The target is a four helix bundle protein from Planctomycetaceae.

Target sequence: MAVGDHRDLMVWKKSIDIAKACYQITEAFPRNEQFGLTSQIRRASISVSANISEGKAYGQSRSMLHFLQIAIGSLAELDTHWEIALQLGYISESDCRNMQANLDEVSRMLIAFRQTIASSLI

Starting minibinder: MSELEKTFEEVQKALDKIEKEFEKNGMNGAEKAFLEDLKEYGEENYEKGPEALKGYLKYLKELFEYLKEN

Co-folded model of the target and the binder:
């Protein structure tokens, strides 16, 4: 998709930046979260960018819509995980809001992208 | 050797390149954890089958190019 070619790269790059931030911030989490919240955040952050890439491998198709929906779901999962981290005192309010704003931006871009592709398939 | 096994060998090569890229400036704890999780995700995609693994290989190649530039 023409719009998707440029926006694909931008949304993908933003998802990598989110993953980097997720790994960096969770370094400060308590060690007892290593296989709990830390692991869940890190795995969801990879899932976003990996599913964007996997969707692109199929081209504009119903399979692409499926993988983009998985990526959107992983962003919602991340948003919830970061809210939990805030409530447990692992992240400051300002850092959590910044992360959640970045998640929302990418989610909105993916939702719009997915809708554009769905419209083209009729 | 099957297409799945050939693709997995390419996944391993892409992971090796990413590892070397992280090592250029000294691999920190976050990068080490990320690399370990990328390897685990590769095994998960291997179990899903050849199409999933091919998609993951494309992701790793894109990630490598991103890391070289940033």
């Amino acid at each position: 998709m023409a719009v998707g070619d440029h926006r694909d790269l931008m949304v993908w790059k933003k998802s990598i930046d989110i993953a980097k931030a997720c790994y960096q911030i969770t370094e400060a989490f308590p060690r007892n979260e290593q296989f709990g919240l830390t692991s869940q955040i890190r795995r969801a952050s990879i899932s976003v960018s990996a599913n964007i890439s996997e969707g692109k491998a199929y081209g504009q198709s119903r399979s692409m819509l499926h993988f983009l929906q998985i990526a959107i779901g992983s962003l919602a999962e991340l948003d919830t995980h970061w809210e939990i981290a805030l409530q447990l005192g692992y992240i400051s309010e300002s850092d959590c809001r910044n992360m959640q704003a970045n998640l929302d931006e990418v989610s909105r871009m993916l939702i719009a992208f997915r809708q554009t592709i769905a419209s083209s398939l009729i | 050797m099957s297409e799945l096994e050939k693709t997995f060998e390419e996944v391993q090569k892409a992971l090796d390149k990413i590892e070397k890229e992280f090592e250029k400036n000294g691999m920190n704890g976050a990068e080490k954890a990320f690399l370990e999780d990328l390897k685990e995700y590769g095994e998960e995609n291997y179990e899903k089958g050849p199409e999933a693994l091919k998609g993951y290989l494309k992701y790793l190649k894109e990630l490598f190019e991103y890391l070289k530039e940033n």

All structures and outcomes here come from computing and comparing predictions, and none is measured.

## Round 1

Binder F34 rests on target Y23 and I46, and binder K58 on target K56 and A57. Would F34->N/K58->R tighten or loosen the starting design's grip?

Loosen it greatly, the prediction says, so the starting design remains the baseline. The binder shifts position: N34 hydrogen-bonds to target T116 and the A112 backbone, while R58 grazes target D8. The original site may depend on the lost packing.

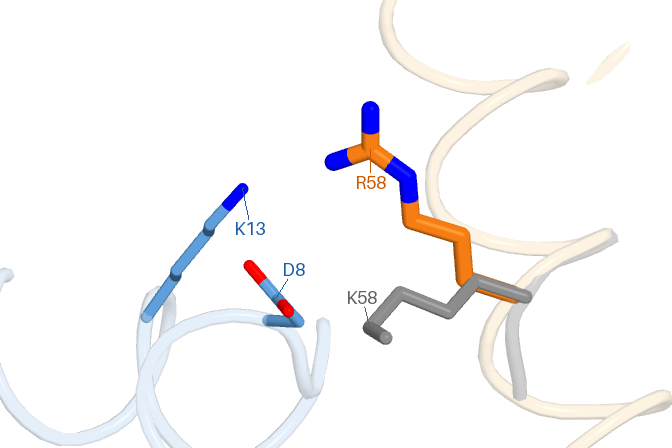
K58->R near target D8 and K13, with the old side chain gray, the new one orange and target residues blue. These views use one predicted model apiece and draw its polar contacts as dashes; the text goes by what most predictions agree on, which may be fewer bonds.

## Round 2

Binder G29 brushes target E27, while binder D37 lies against target Y23 and hydrogen-bonds to it. What verdict would you give G29->L/D37->Q?

Unfavorable; predicted binding falls steeply. The variant cannot be placed reliably on the target. Disturbing the bond to Y23 is one possible cause.

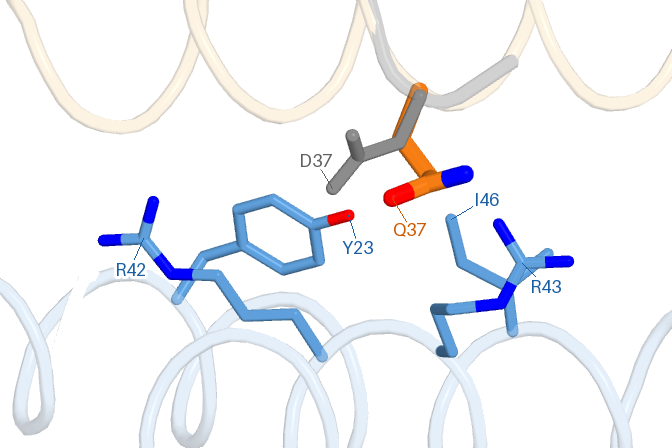
D37->Q with target Y23, R42, R43 and I46.

## Round 3

Binder E40 only skims target R43, whereas binder L63 sits against target W12 and I16. Would E40->W/L63->N strengthen the grip?

No, it is expected to weaken it severely. No dependable complex emerges, though a polar asparagine plausibly suits that hydrophobic patch less well than leucine.

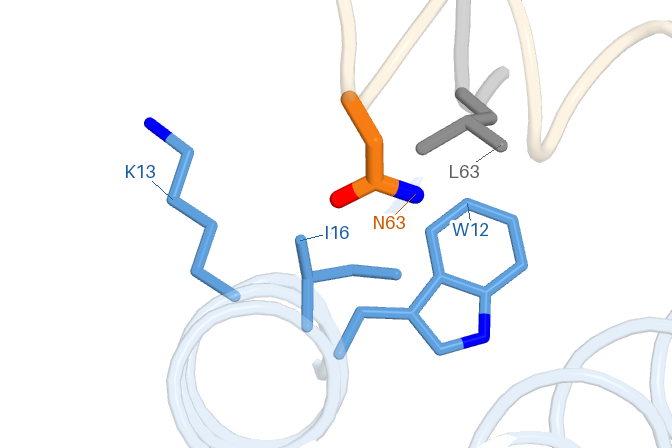
L63->N with target W12, K13 and I16.

## Round 4

Binder F34 covers target Y23 and I46, and binder E44 forms a salt bridge with target R43. Is binding lower or higher after F34->Q/E44->W?

Much lower, as computed, and the binder's placement is uncertain. The pair removes both a hydrophobic ring and a complementary charge, and either could matter.

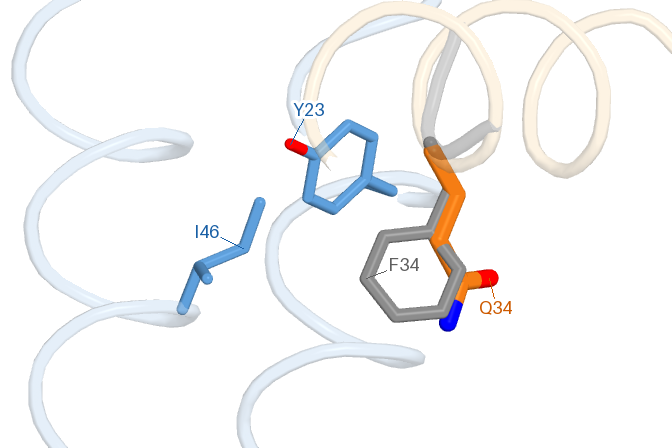
F34->Q overlaid on the baseline, with target Y23 and I46.

## Round 5

Binder F34 meets target Y23 and I46, while binder E62 touches target W12, hydrogen-bonds to S53 and pairs with K56. Would F34->E/E62->K tighten or loosen the grip?

Loosen it sharply, by prediction. No trustworthy arrangement is found. Charge on a hydrophobic patch and a lysine facing target K56 are both plausible liabilities.

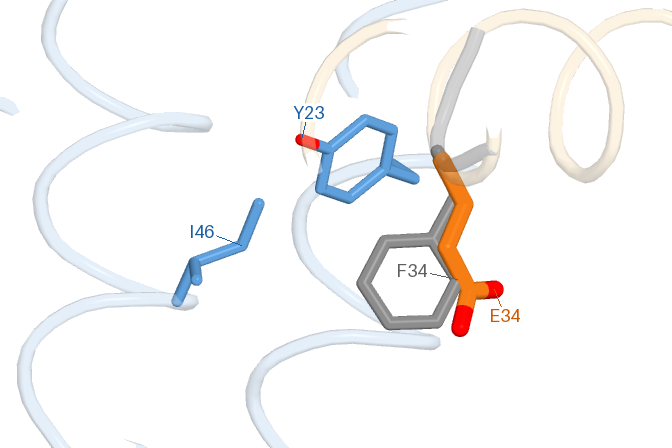
F34->E overlaid on the baseline, with target Y23 and I46.

## Round 6

Binder E51 grazes target E54 and Y58, and binder Y66 lies across target W12, K13 and I16, hydrogen-bonding to D17. What is your verdict on E51->S/Y66->F?

Neutral; predicted binding is about flat, and the baseline stays. S51 remains peripheral, and F66 keeps the packing without the hydrogen bond. This suggests that the ring matters more than its hydroxyl.

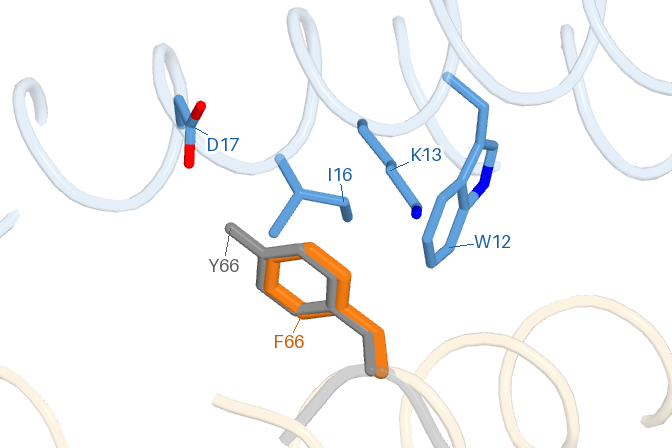
Y66->F with target W12, K13, I16 and D17.

## Round 7

Binder A30 nestles against target Y23, Q24 and E27, with a backbone hydrogen bond to E27, and binder L63 meets target W12 and I16. Would A30->L/L63->Q strengthen binding?

No, modelled binding is far weaker. L30 loses target Y23 and the backbone bond, and Q63 hardly reaches its patch. Binder A33, Y59 and Y66 also lose packing, although binder E40 gains a salt bridge to target R43. Bulk at 30, polarity at 63 or both may unseat the helices.

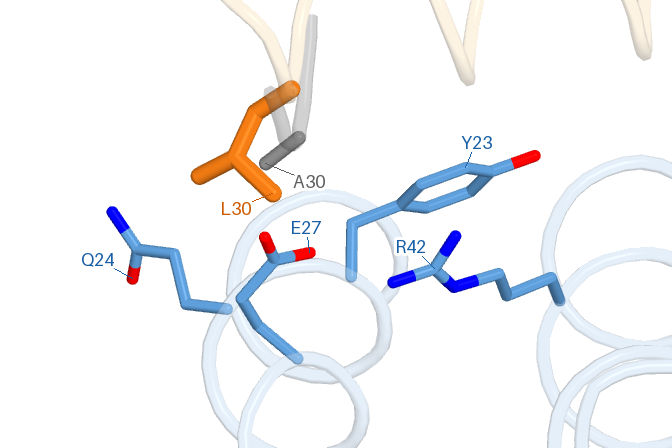
A30->L with target Y23, Q24, E27 and R42.

## Round 8

Binder G29 makes only glancing contact with target E27. Is binding lower or higher after G29->D?

Neither; it is predicted to be essentially the same, and glycine stays. D29 brings a negative charge close to target E27, but this edge of the interface may leave room to ease the repulsion.

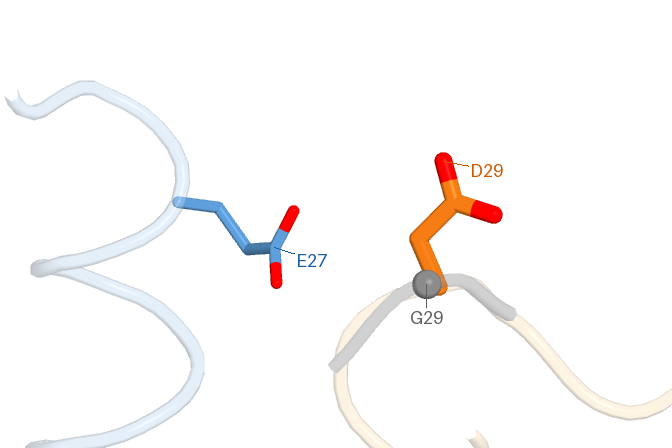
G29->D with target E27.

## Round 9

Binder D37 bonds to target Y23, and binder Y41 meets target I46. Binder K58 rests on target K56 and A57, and binder L63 on target W12 and I16. Would D37->E/Y41->K/K58->L/L63->N tighten or loosen the grip?

Loosen it drastically, in the prediction. Without a reliable complex no single replacement can be blamed, but a polar residue at 63 again accompanies a large loss.

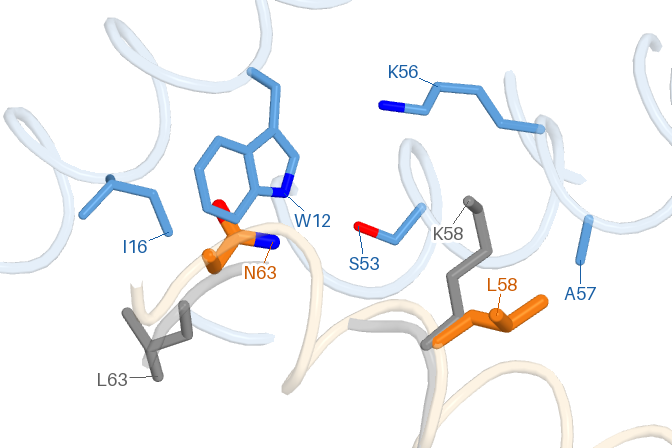
L63->N and K58->L overlaid on the baseline, with target W12, I16, S53, K56 and A57.

## Round 10

Binder D37 both presses against target Y23 and hydrogen-bonds to it. How would you judge D37->T alone?

Unfavorable; computed binding drops a long way. T37 keeps a hydrogen bond to Y23 but loses the packing. The bond alone is apparently insufficient, and aspartate's shape or charge probably matters too.

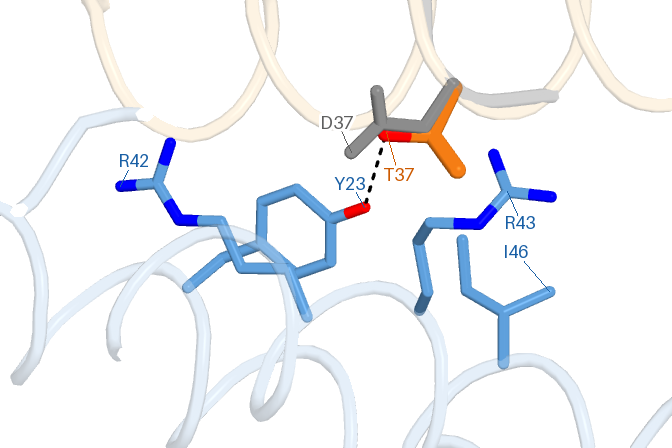
D37->T with target Y23, R42, R43 and I46.

## Round 11

Binder Y59 sits among target W12, I16, S49, A50 and S53, hydrogen-bonding to S49. Would Y59->F strengthen the grip?

Yes, predicted binding strengthens, and this becomes the baseline. F59 keeps the same neighbors without the hydrogen bond. In this partly hydrophobic pocket, stripping water from a hydroxyl may cost more than its bond repays.

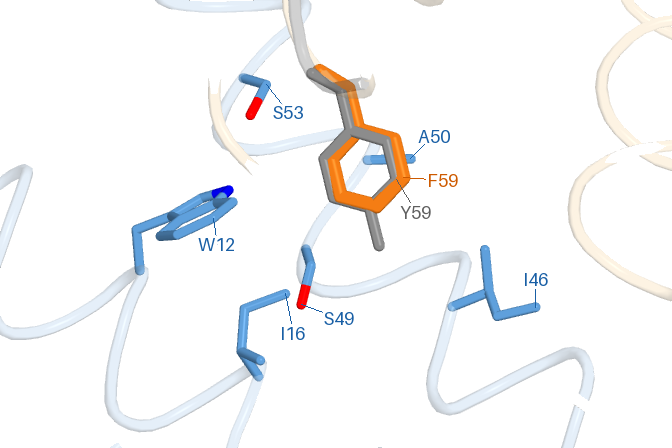
Y59->F with target W12, I16, I46, S49, A50 and S53.

## Round 12

Binder G29 skims target E27, and binder F59 fills the pocket between target W12 and A50. Is binding lower or higher after G29->N/F59->K?

Far lower, as modelled, with no convincing placement. Since position 29 tolerates aspartate, the likelier culprit is a charged lysine in the ring's pocket.

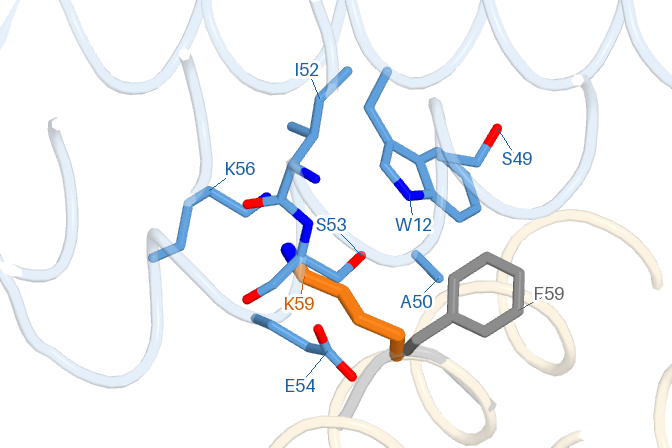
F59->K overlaid on the baseline, with target W12, S49, A50, I52, S53, E54 and K56.

## Round 13

Binder Y41 leans on target I46, while binder Y56 has no consistent target contact. Would Y41->F/Y56->W tighten or loosen the grip?

Tighten it, the prediction says, and both replacements join the baseline. F41 touches target R43 as well as I46, and the larger W56 reaches target I46 and A50. Fuller burial of I46 is a likely reason, though neither replacement is tested alone.

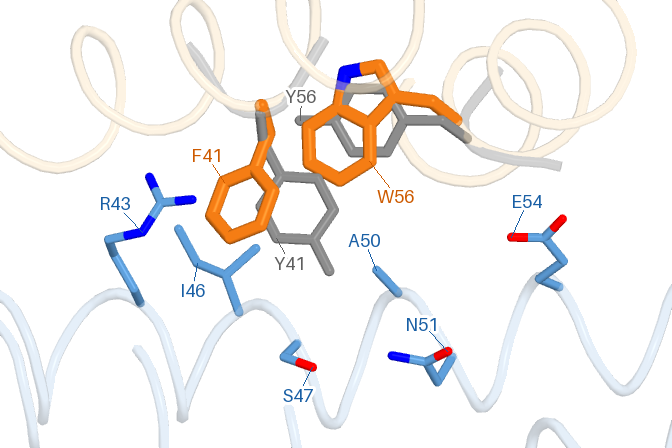
Y41->F/Y56->W with target R43, I46, S47, A50, N51 and E54.

## Round 14

Binder F34 contacts target Y23 and I46, and binder N45 has no regular partner. Binder E51 brushes target E54, and binder E62 touches target W12 and bonds to S53. What verdict would you give F34->M/N45->K/E51->Q/E62->Q?

Favorable; expected binding goes up, and the whole set enters the baseline. M34 adds target K20, K45 forms a salt bridge with target E54, Q51 rests on target Y58, and Q62 preserves the glutamate's contacts. Binder L38 and F59 now reach target I46, and binder K58 gains packing against target K56. Methionine's flexibility and the new charge pair may both help, but the credit cannot be divided.

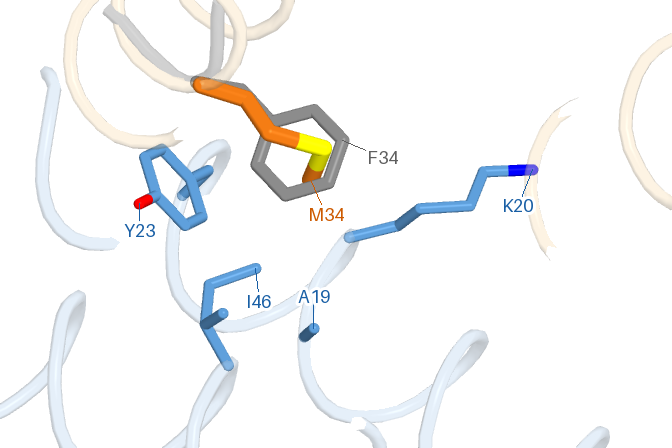
F34->M with target A19, K20, Y23 and I46.

## Round 15

Binder K58 lies along target K56 and A57. Would K58->S strengthen binding?

No, computed binding stays roughly where it is, and the baseline keeps lysine. S58 only grazes target S53 and A57, so the longer side chain's packing seems to contribute little.

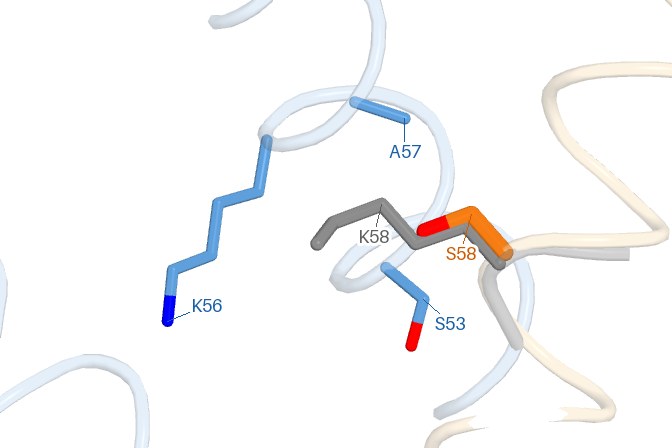
K58->S with target S53, K56 and A57.

## Round 16

Binder K45 pairs with target E54, and binder F59 fills its pocket. Binder Q62 engages target W12 and S53, and binder L63 meets target I16. Is binding lower or higher after K45->L/F59->H/Q62->D/L63->G?

Much lower, by prediction. The salt bridge disappears, D62 loses the bond to target S53, and G63 scarcely reaches target W12. H59 hydrogen-bonds to target W12 and S53 but gives up I16 and I46. New polar bonds apparently cannot offset these combined losses.

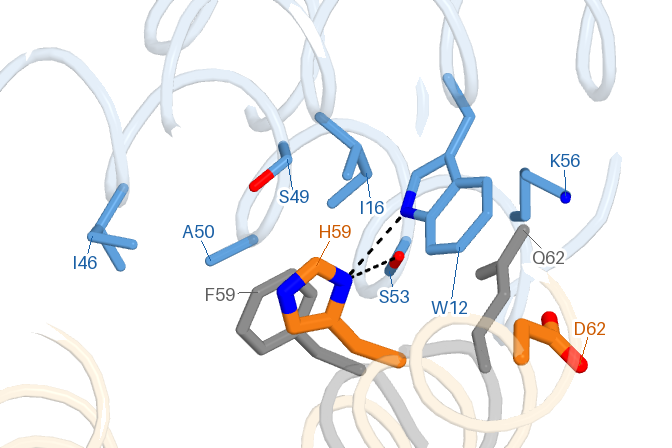
F59->H and Q62->D with target W12, I16, I46, S49, A50, S53 and K56.

## Round 17

Binder A30 and A33 sit on target Y23, with A30 also bonded to target E27. Binder F59 occupies its pocket, and binder L63 touches target I16. Would A30->R/A33->L/F59->V/L63->F tighten or loosen the grip?

Loosen it greatly, as modelled. R30 trades the backbone bond for a salt bridge to target E27, L33 keeps target Y23, and F63 adds target W12. V59, however, reaches only target A50, and binder M34 and D37 lose packing. An underfilled pocket may be responsible, perhaps alongside crowding near Y23.

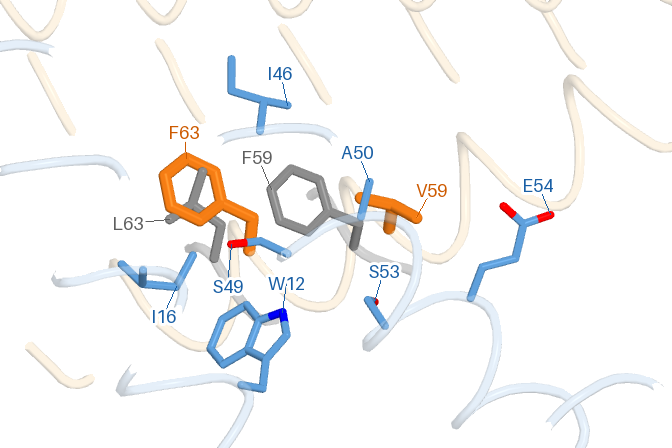
F59->V and L63->F with target W12, I16, I46, S49, A50, S53 and E54.

## Round 18

Binder A30 has its backbone bond to target E27, and binder M34 spans target K20, Y23 and I46. Binder F41 covers target R43 and I46, and binder K45 pairs with target E54. How would you judge A30->P/M34->F/F41->Y/K45->T?

Unfavorable; predicted binding goes down, and the baseline stands. P30, lacking an amide hydrogen, loses the backbone bond. F34 gives up target K20, Y41 trades target R43 for A50, and T45 loses the salt bridge. Binder L38 and F59 also leave target I46, so several losses probably add up.

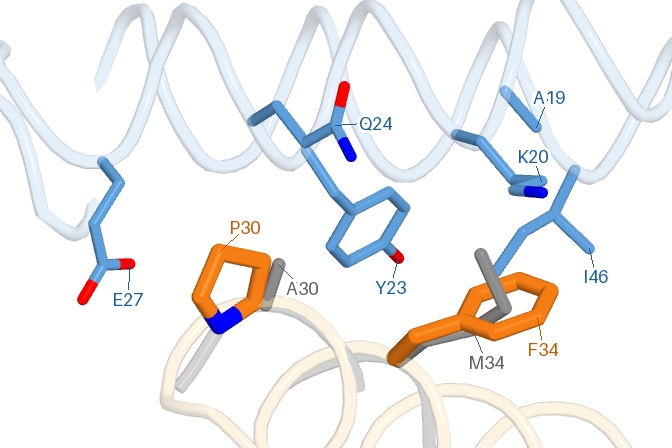
A30->P and M34->F with target A19, K20, Y23, Q24, E27 and I46.

## What does this target want?

The best design is the baseline from round 14, predicted to bind far better than the start. It carries F34->M/Y41->F/N45->K/E51->Q/Y56->W/Y59->F/E62->Q.

Final sequence: MSELEKTFEEVQKALDKIEKEFEKNGMNGAEKAMLEDLKEFGEEKYEKGPQALKGWLKFLKQLFEYLKEN

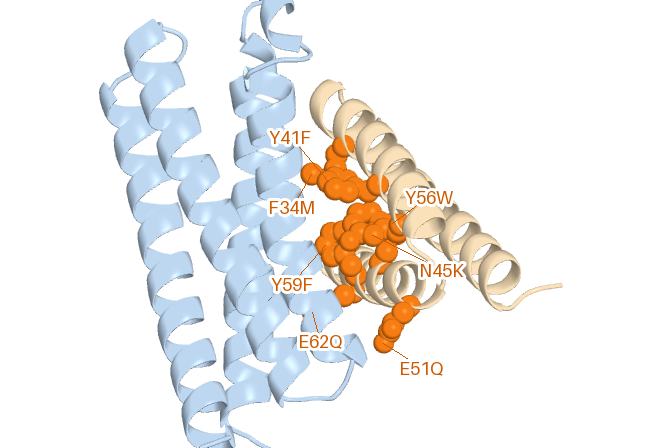
The final complex, with the target pale blue, the binder pale orange and side chains that differ from the start as orange spheres.

The predictions favor hydrophobic cover over target W12, I16, I46 and A50. Phenylalanine at binder position 59 is the clearest preference, being the only gain from a lone replacement. Binder M34, L38, F41 and W56 surround target I46, while binder L63 and an aromatic ring at 66 cover target I16.

Near target Y23, they favor aspartate at binder position 37 and, less certainly, small alanines at 30 and 33. The best design also pairs binder E44 with target R43, binder K45 with target E54, and binder Q62 with target S53.

Binder positions 29, 51 and 58 appear more forgiving. The predictions argue against threonine at 37 and, from combined replacements only, against polar residues at 34 or 63, a charged, strongly polar or small residue at 59, and bulk or proline at 30.